# Minibinder mutations against a Roseobacteraceae response regulator receiver domain-containing protein

Target sequence: MNILLVEDNDIDVILFRRALKGSGHENALVRAHDGLEALDILKERHCETKIEDPFVILLDINMPRMNGHDFLEALRHEEGLRKSRVVVITTSDDPRDIDRAYERQACGYVVKPVGTSEMRETIDTLNRFWDICEAPKTSGDRSLDRI

Starting minibinder: SIRIFFRLYDKDDKPLLEVFINKSPKKGPKYYVRLPDGKEIEFSSEDELYKFVKKVKEAFRKR

Computed backbone of the complex, before any changes:
Amino acid sequence: MNILLVEDNDIDVILFRRALKGSGHENALVRAHDGLEALDILKERHCETKIEDPFVILLDINMPRMNGHDFLEALRHEEGLRKSRVVVITTSDDPRDIDRAYERQACGYVVKPVGTSEMRETIDTLNRFWDICEAPKTSGDRSLDRI
Amino acid sequence: SIRIFFRLYDKDDKPLLEVFINKSPKKGPKYYVRLPDGKEIEFSSEDELYKFVKKVKEAFRKR
């Protein structure tokens, strides 16, 4: 599983790269600085950077220039990208934030780890659970009712 | 702490299962699911949680 990491904070990217390398998993990693760069990469408009299938988008919702929810909504309206698998990573554990992510058809939600050890454990768990992260089945918003 | 959430939906996009992974909880279980009726089922390991989720997915995909 290849990873497109959408993250504007260079320190968090360094943390993720170190944790991934230390985990021994062979996920290829492509970093986009924001949602606009991520869309350029996904549309193959980025001259030097592309992501190969199969991939998952790991999206930091807390980006100052483009709200991650706005990126996710834009992604769902792009031909050929509507069914991309997105796992949200964010500092919030608020159920309302989880609900908003799944309304826009996220397939996973991660509360952002603080250190390299926690990030490595997170990567290990994600690698075990990638196949339960399902591509969106419909193009509509999902119900916000809790199970 | 490590907190990861998945929500699964059936083929009609109706809620099927909420999955919770909390490896270092201050309180509450590490690995559990919530069913549509609100019932929670706890698991002793990440592997047991994964196996249960796979079984539930397979049961509903074959219908």

All structures and changes in binding described here were computed, not measured.

## Trial 1: Leu8→Arg/Glu18→Arg/Glu46→Ile

This variant was predicted to bind far worse than the starting design, which remained the incumbent. Glu46, in the binder's helix, had hydrogen-bonded to target Thr125 and formed a salt bridge with Arg128. Isoleucine could do neither and touched only target Phe129, a plausible cause of the loss. The new arginines, in the binder's first and second strands, made little contact, and the binder shifted on the target.

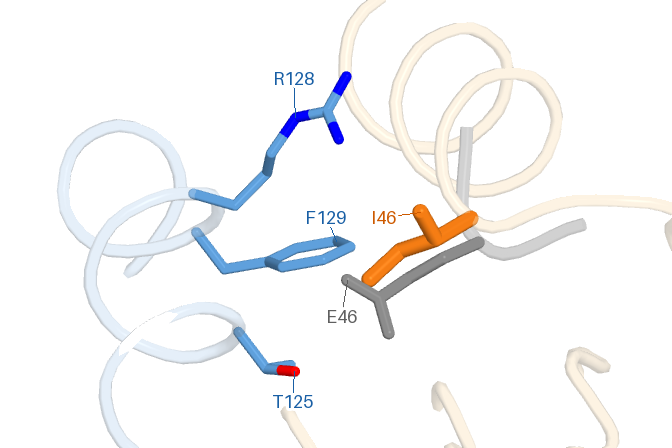
Glu46→Ile beside target Thr125, Arg128 and Phe129, with the old side chain gray, the new one orange and target residues blue. In every panel, a dashed line is a polar contact in that particular model; the text goes by what most predictions agree on, which may be fewer bonds.

## Trial 2: Arg7→Trp/Glu18→Arg/Tyr50→Phe

Predicted affinity increased, and this design became the incumbent. In the first strand, Arg7 had formed a salt bridge with target Asp99 and contacted Tyr102. Trp7 instead lay against target Ile98, Ala101, Tyr102 and the stretch from Ala106 to Tyr109, pairing its backbone with Cys107. A broad aromatic ring probably suited this largely nonpolar patch.

Arg18 reached target Tyr102, while Phe50, in the helix, gave up tyrosine's hydrogen bond to target Asp131 and rested on Thr125, Arg128, Phe129 and Ile132. The binding position shifted too, and no single mutation could be credited.

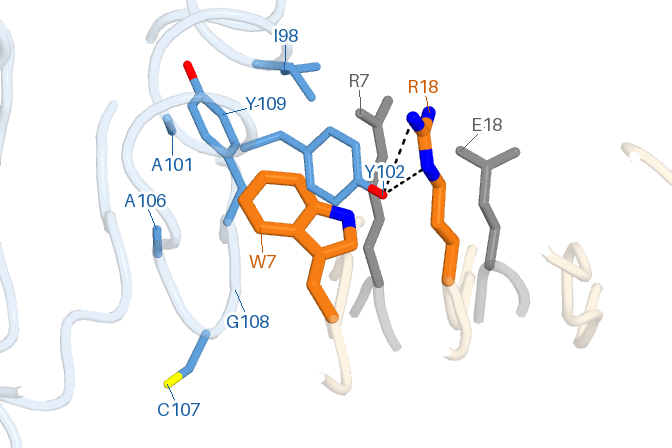
Arg7→Trp and Glu18→Arg with target Ile98, Ala101, Tyr102 and Ala106 through Tyr109.

## Trial 3: Ile4→Met/Arg18→Glu/Phe50→Pro

The calculation disfavored this combination, and the incumbent stayed. Met4, in the first strand, kept isoleucine's contacts with target Val110, Thr122 and Thr125 and added Leu126. However, Glu18 lost touch with target Tyr102, and Pro50 retained only Phe129 from the ring's former contacts. Proline also lacks a backbone NH and may have strained the helix.

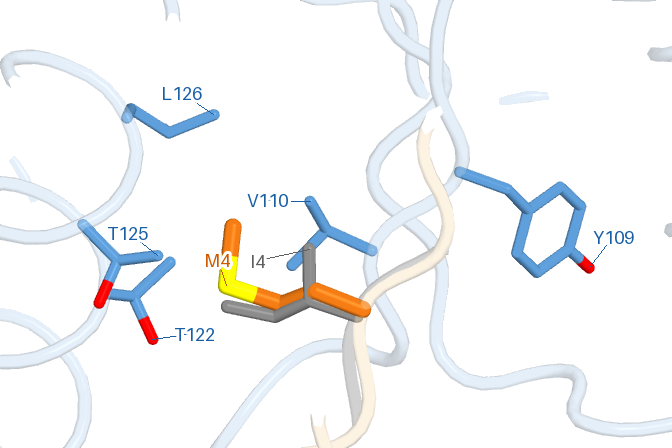
Ile4→Met among target Tyr109, Val110, Thr122, Thr125 and Leu126.

## Trial 4: Phe5→Ile/Leu8→Gln/Val53→Ile

These mutations were predicted to be neutral together and were not kept. Ile5, in the first strand, lost side-chain packing on target Tyr109 but preserved the backbone pairing with it and the contact with Ile98. Gln8 still met target Phe129 and added Cys133, while Ile53, in the helix, only grazed the target, as valine had. The backbone at position 5 may have mattered more than its ring.

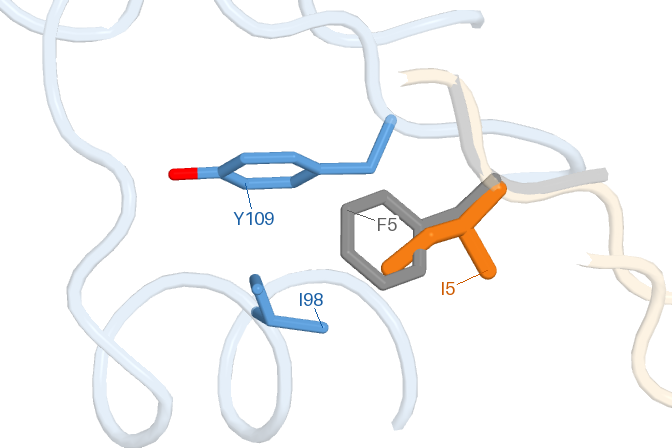
Phe5→Ile next to target Ile98 and Tyr109.

## Trial 5: Ile21→Ala/Asp47→Glu/Val53→Leu

The variant underperformed the incumbent by a wide margin in silico and was dropped. Leu53 gained packing on target Phe129 and Ile132, but Glu47, in the helix, lost aspartate's salt bridge to target Arg128. Ala21, in the second strand, gave up a faint contact with target Thr125. Binder Trp7 also came away from target Ile98 and Ala101, so the changes may have disturbed how the whole binder sat.

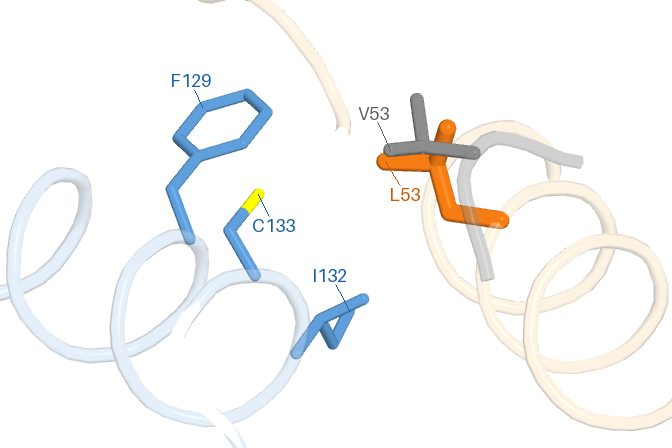
Val53→Leu near target Phe129, Ile132 and Cys133.

## Trial 6: Phe5→Tyr/Tyr9→Trp

This pair was predicted to bind better and was carried forward as the new incumbent. Tyr5 reproduced phenylalanine's contacts with target Ile98 and Tyr109. Further along the strand, Trp9 kept tyrosine's packing on target Tyr102 and its hydrogen bond to the Ala106 backbone, and extended to Gln105. Binder Asp13 also settled against that glutamine. Better coverage of this target loop may explain the gain, although neither mutation was tested alone.

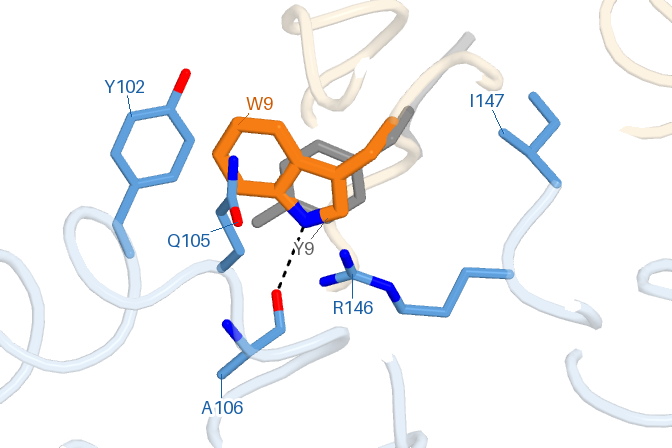
Tyr9→Trp with target Tyr102, Gln105, Ala106, Arg146 and Ile147.

## Trial 7: Asp13→Leu/Arg18→Tyr/Phe50→Arg

Predicted affinity decreased sharply, leaving the incumbent in place. Leu13, in a binder loop, still touched target Lys83 and Gln105 but lost the salt bridge to the first and the backbone hydrogen bond to the second. Tyr18 lost arginine's hold on target Tyr102. Arg50 hydrogen-bonded to the backbone of target Arg128 but no longer covered Thr125 or Ile132, and the binder moved. A positive charge was probably a poor substitute for the ring there.

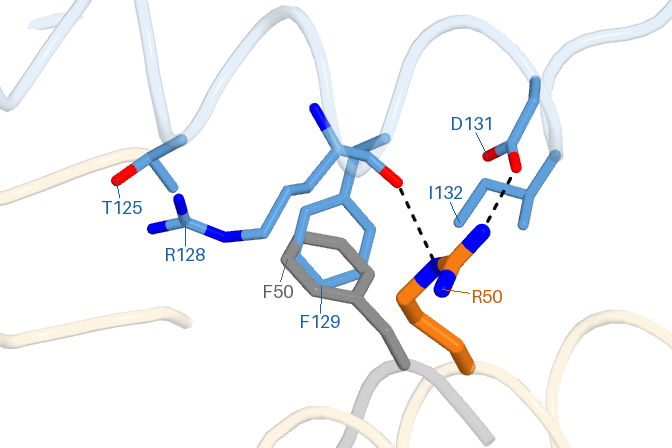
Phe50→Arg facing target Thr125, Arg128, Phe129, Asp131 and Ile132.

## Trial 8: Arg3→Trp/Asp13→Thr/Lys54→Glu

This set was predicted to be strongly deleterious and was discarded. Trp3, early in the first strand, maintained backbone pairing and packing with target Val111 but could not replace arginine's salt bridge to Asp93. Thr13 lost aspartate's polar links to target Lys83 and Gln105. Glu54, in the helix, touched target Ile132 as lysine had. The missing polar interactions offered the likeliest explanation.

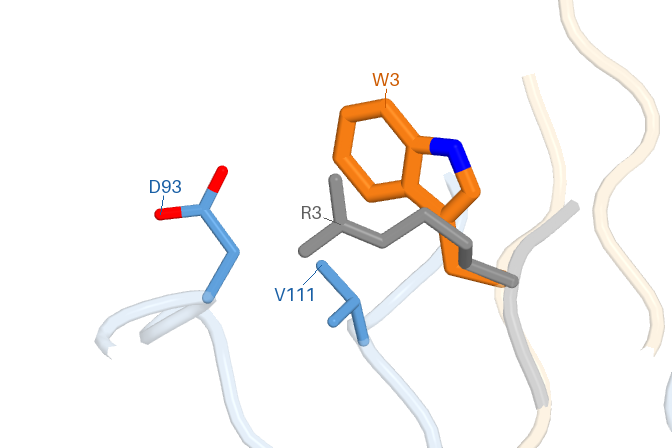
Arg3→Trp beside target Asp93 and Val111.

## Trial 9: Phe6→Tyr/Trp9→Phe

Predicted binding was essentially unchanged, so the incumbent stood. In the first strand, Phe6 had rested on target Thr125, Leu126 and Phe129. Tyr6 left Thr125, reached Cys107 and hydrogen-bonded to Trp130 and Glu134, all on the target. Phe9 stayed on target Tyr102 and Gln105 and added Arg146, but lost the hydrogen bond to Ala106. The gains and losses may have cancelled.

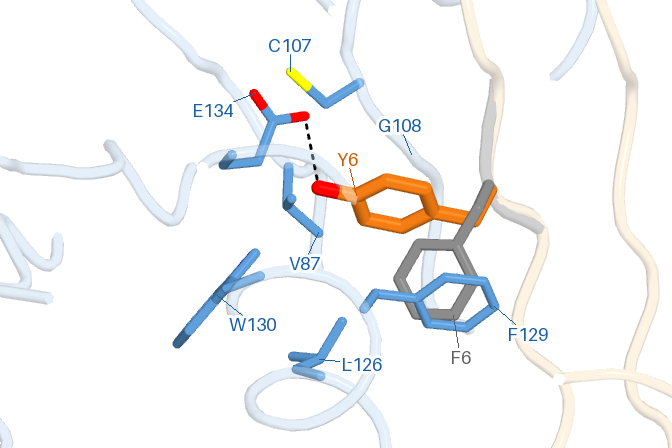
Phe6→Tyr among target Val87, Cys107, Gly108, Leu126, Phe129, Trp130 and Glu134.

## Trial 10: Phe6→Ser/Asp47→Asn

The calculation strongly disfavored this pair, which was not kept. Ser6 contacted only target Phe129, and Asn47 reduced the salt bridge with target Arg128 to a hydrogen bond. The binder shifted, with its Ile2 and Ile4 losing target Glu121 and Thr122, respectively. A small polar residue on a hydrophobic surface, the lost charge, or both could have been responsible.

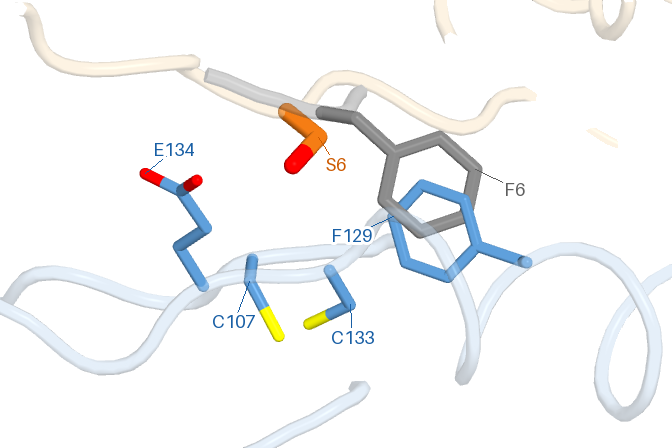
Phe6→Ser with target Cys107, Phe129, Cys133 and Glu134, the old binder laid onto the new pose.

## Trial 11: Ser1→Met/Trp7→Tyr/Asp13→Thr

This variant was predicted to bind worse and did not replace the incumbent. Met1, at the N-terminus, kept the backbone hydrogen bond to target Glu118. Tyr7 still paired with target Cys107 but packed only on Tyr102, suggesting that a single ring could not span tryptophan's patch. Thr13 again lost its polar links, and binder Arg18 lost its hydrogen bond to target Tyr102, so the cost may have been shared.

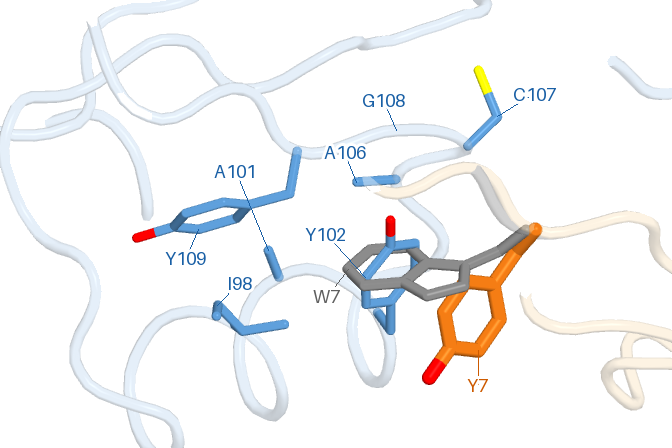
Trp7→Tyr against target Ile98, Ala101, Tyr102 and Ala106 through Tyr109.

## Trial 12: Phe6→Leu/Lys14→Arg/Ser45→Thr

The combination outperformed the incumbent in silico and took its place. Leu6 kept target Phe129 but gave up Thr125 and Leu126, and loop positions 14 and 45 had no lasting target contact before or after. The contacts did not explain the improvement. Serine at position 6 had also touched only target Phe129, so leucine's greater hydrophobic bulk may have mattered, though Ser6 had come with Asp47→Asn.

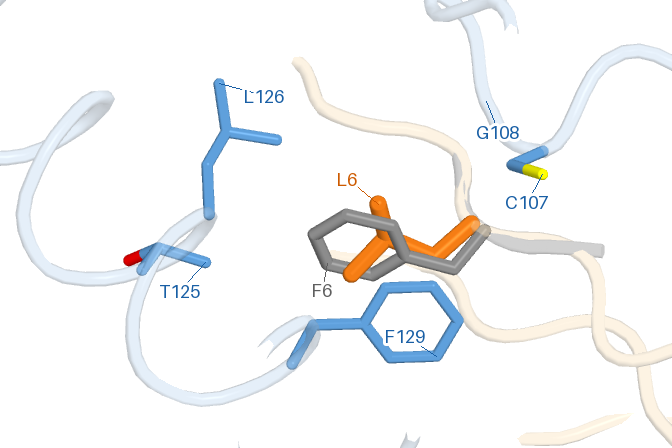
Phe6→Leu near target Cys107, Gly108, Thr125, Leu126 and Phe129.

## Trial 13: Ile4→Met/Glu46→Gln/Phe50→Ala

Predicted affinity fell steeply, and the incumbent was retained. Met4 once more added target Leu126. Gln46 preserved the hydrogen bond to target Thr125 but, being uncharged, lost the salt bridge to Arg128. Ala50 no longer reached target Thr125 or Ile132. Losing both charge and bulk probably loosened the fit between the binder and target helices.

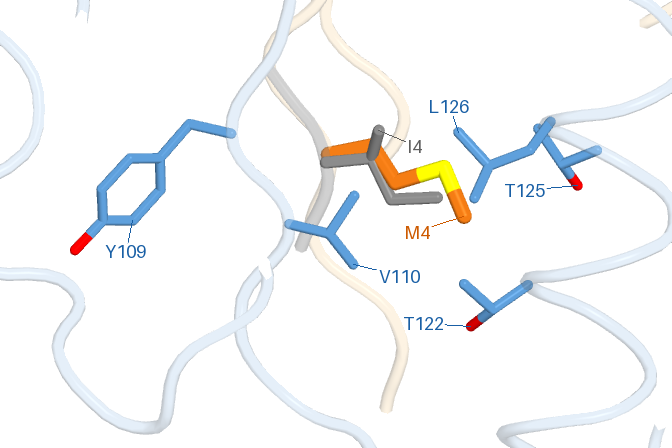
Ile4→Met with target Tyr109, Val110, Thr122, Thr125 and Leu126.

## Trial 14: Ser1→Tyr/Ile2→His/Arg3→Tyr

These N-terminal mutations were predicted to be deleterious and were set aside. Tyr1, like serine, only brushed the target. His2 gained target Pro113 and a hydrogen bond to Thr122 but left Glu121, which also lost its salt bridge with binder Lys23. Tyr3 kept only the backbone pairing with target Val111. As with Trp3, an aromatic ring could not supply the charge that complemented target Asp93.

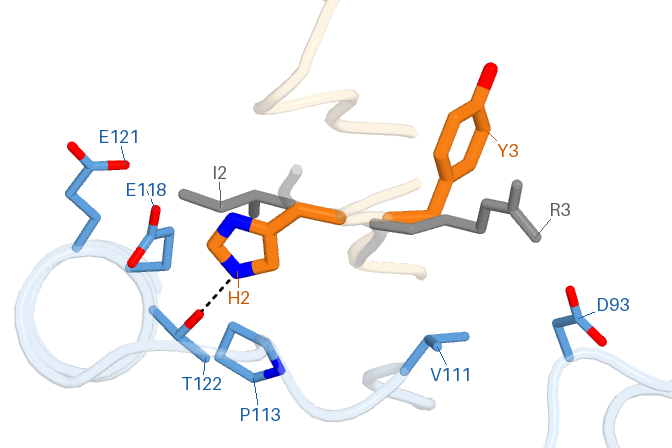
Ile2→His and Arg3→Tyr with target Asp93, Val111, Pro113, Glu118, Glu121 and Thr122.

## Trial 15: Asp13→Gly/Val53→Ala/Lys54→Arg

The calculation rated this variant about level with the incumbent, which stayed. Ala53 lost most of valine's packing on target Phe129 and Ile132, while Arg54 kept lysine's contact with Ile132. Gly13 lost the salt bridge to target Lys83 but, unlike leucine or threonine, preserved the backbone hydrogen bond to Gln105. This suggested that the loop's shape mattered more than its charge.

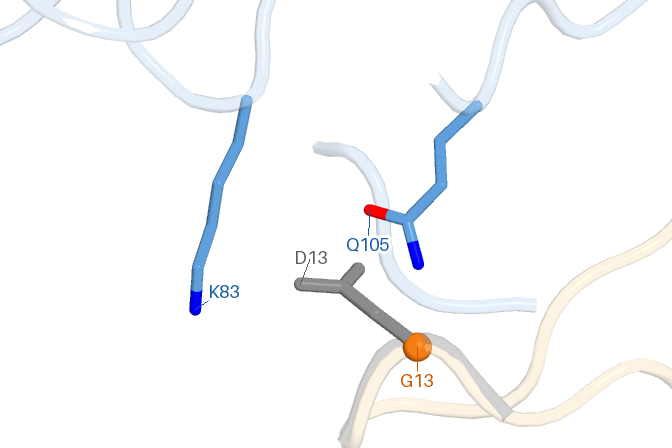
Asp13→Gly beside target Lys83 and Gln105.

## Trial 16: Leu8→Phe/Phe50→Trp/Val53→Ile

The bulkier variant underperformed in silico and was not adopted. Phe8 added target Cys133 and Ile147, but Trp50 lost target Thr125 and Ile53 lost Phe129. Binder Glu46 also lost its salt bridge to target Arg128. The larger side chains may have crowded the surface around target Phe129.

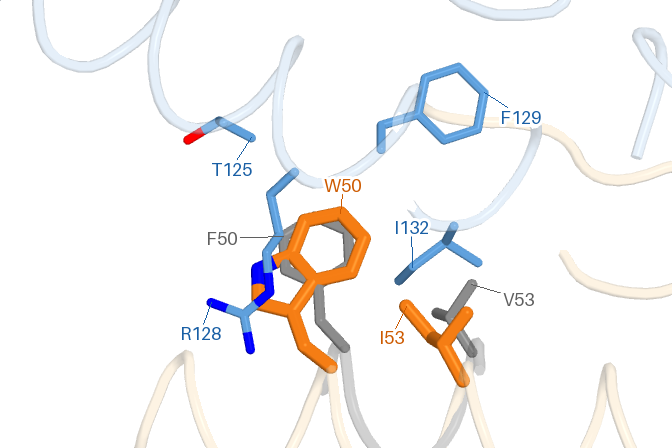
Phe50→Trp and Val53→Ile facing target Thr125, Arg128, Phe129 and Ile132.

## The final design

The best design overall came from trial 12 and carried Phe5→Tyr/Phe6→Leu/Arg7→Trp/Tyr9→Trp/Lys14→Arg/Glu18→Arg/Ser45→Thr/Tyr50→Phe. It was predicted to bind far better than the starting design, with a confidently modelled interface.

Final sequence: SIRIYLWLWDKDDRPLLRVFINKSPKKGPKYYVRLPDGKEIEFSTEDELFKFVKKVKEAFRKR

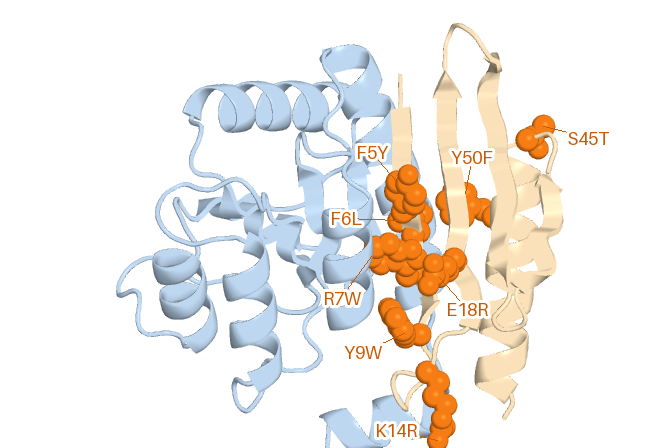
The final complex, with the target pale blue, the binder pale orange and side chains that differ from the start as orange spheres.

## What the target wants from a binder

The predictions favored a binder strand whose backbone at positions 3, 5 and 7 paired with target Val111, Tyr109 and Cys107. On one face, they favored tryptophan at binder position 7 over the patch around target Ile98 and Tyr102, with an aromatic residue at 9 and Arg18 also meeting that tyrosine. On the other, they favored hydrophobic side chains at binder positions 4 and 6 and phenylalanine at 50, against the target helix bearing Thr125, Phe129 and Ile132.

At the edges, the favored designs paired binder Arg3 with target Asp93, and binder Glu46 and Asp47 with target Arg128. Binder position 13 appeared to need its backbone hydrogen bond to target Gln105 more than its charge.

The calculations argued against breaking the salt bridges to target Asp93 and Arg128, shrinking binder Trp7, putting serine at position 6, or replacing Phe50 with proline, alanine, arginine or tryptophan. Every trial combined mutations, so these preferences remain inferences about individual positions.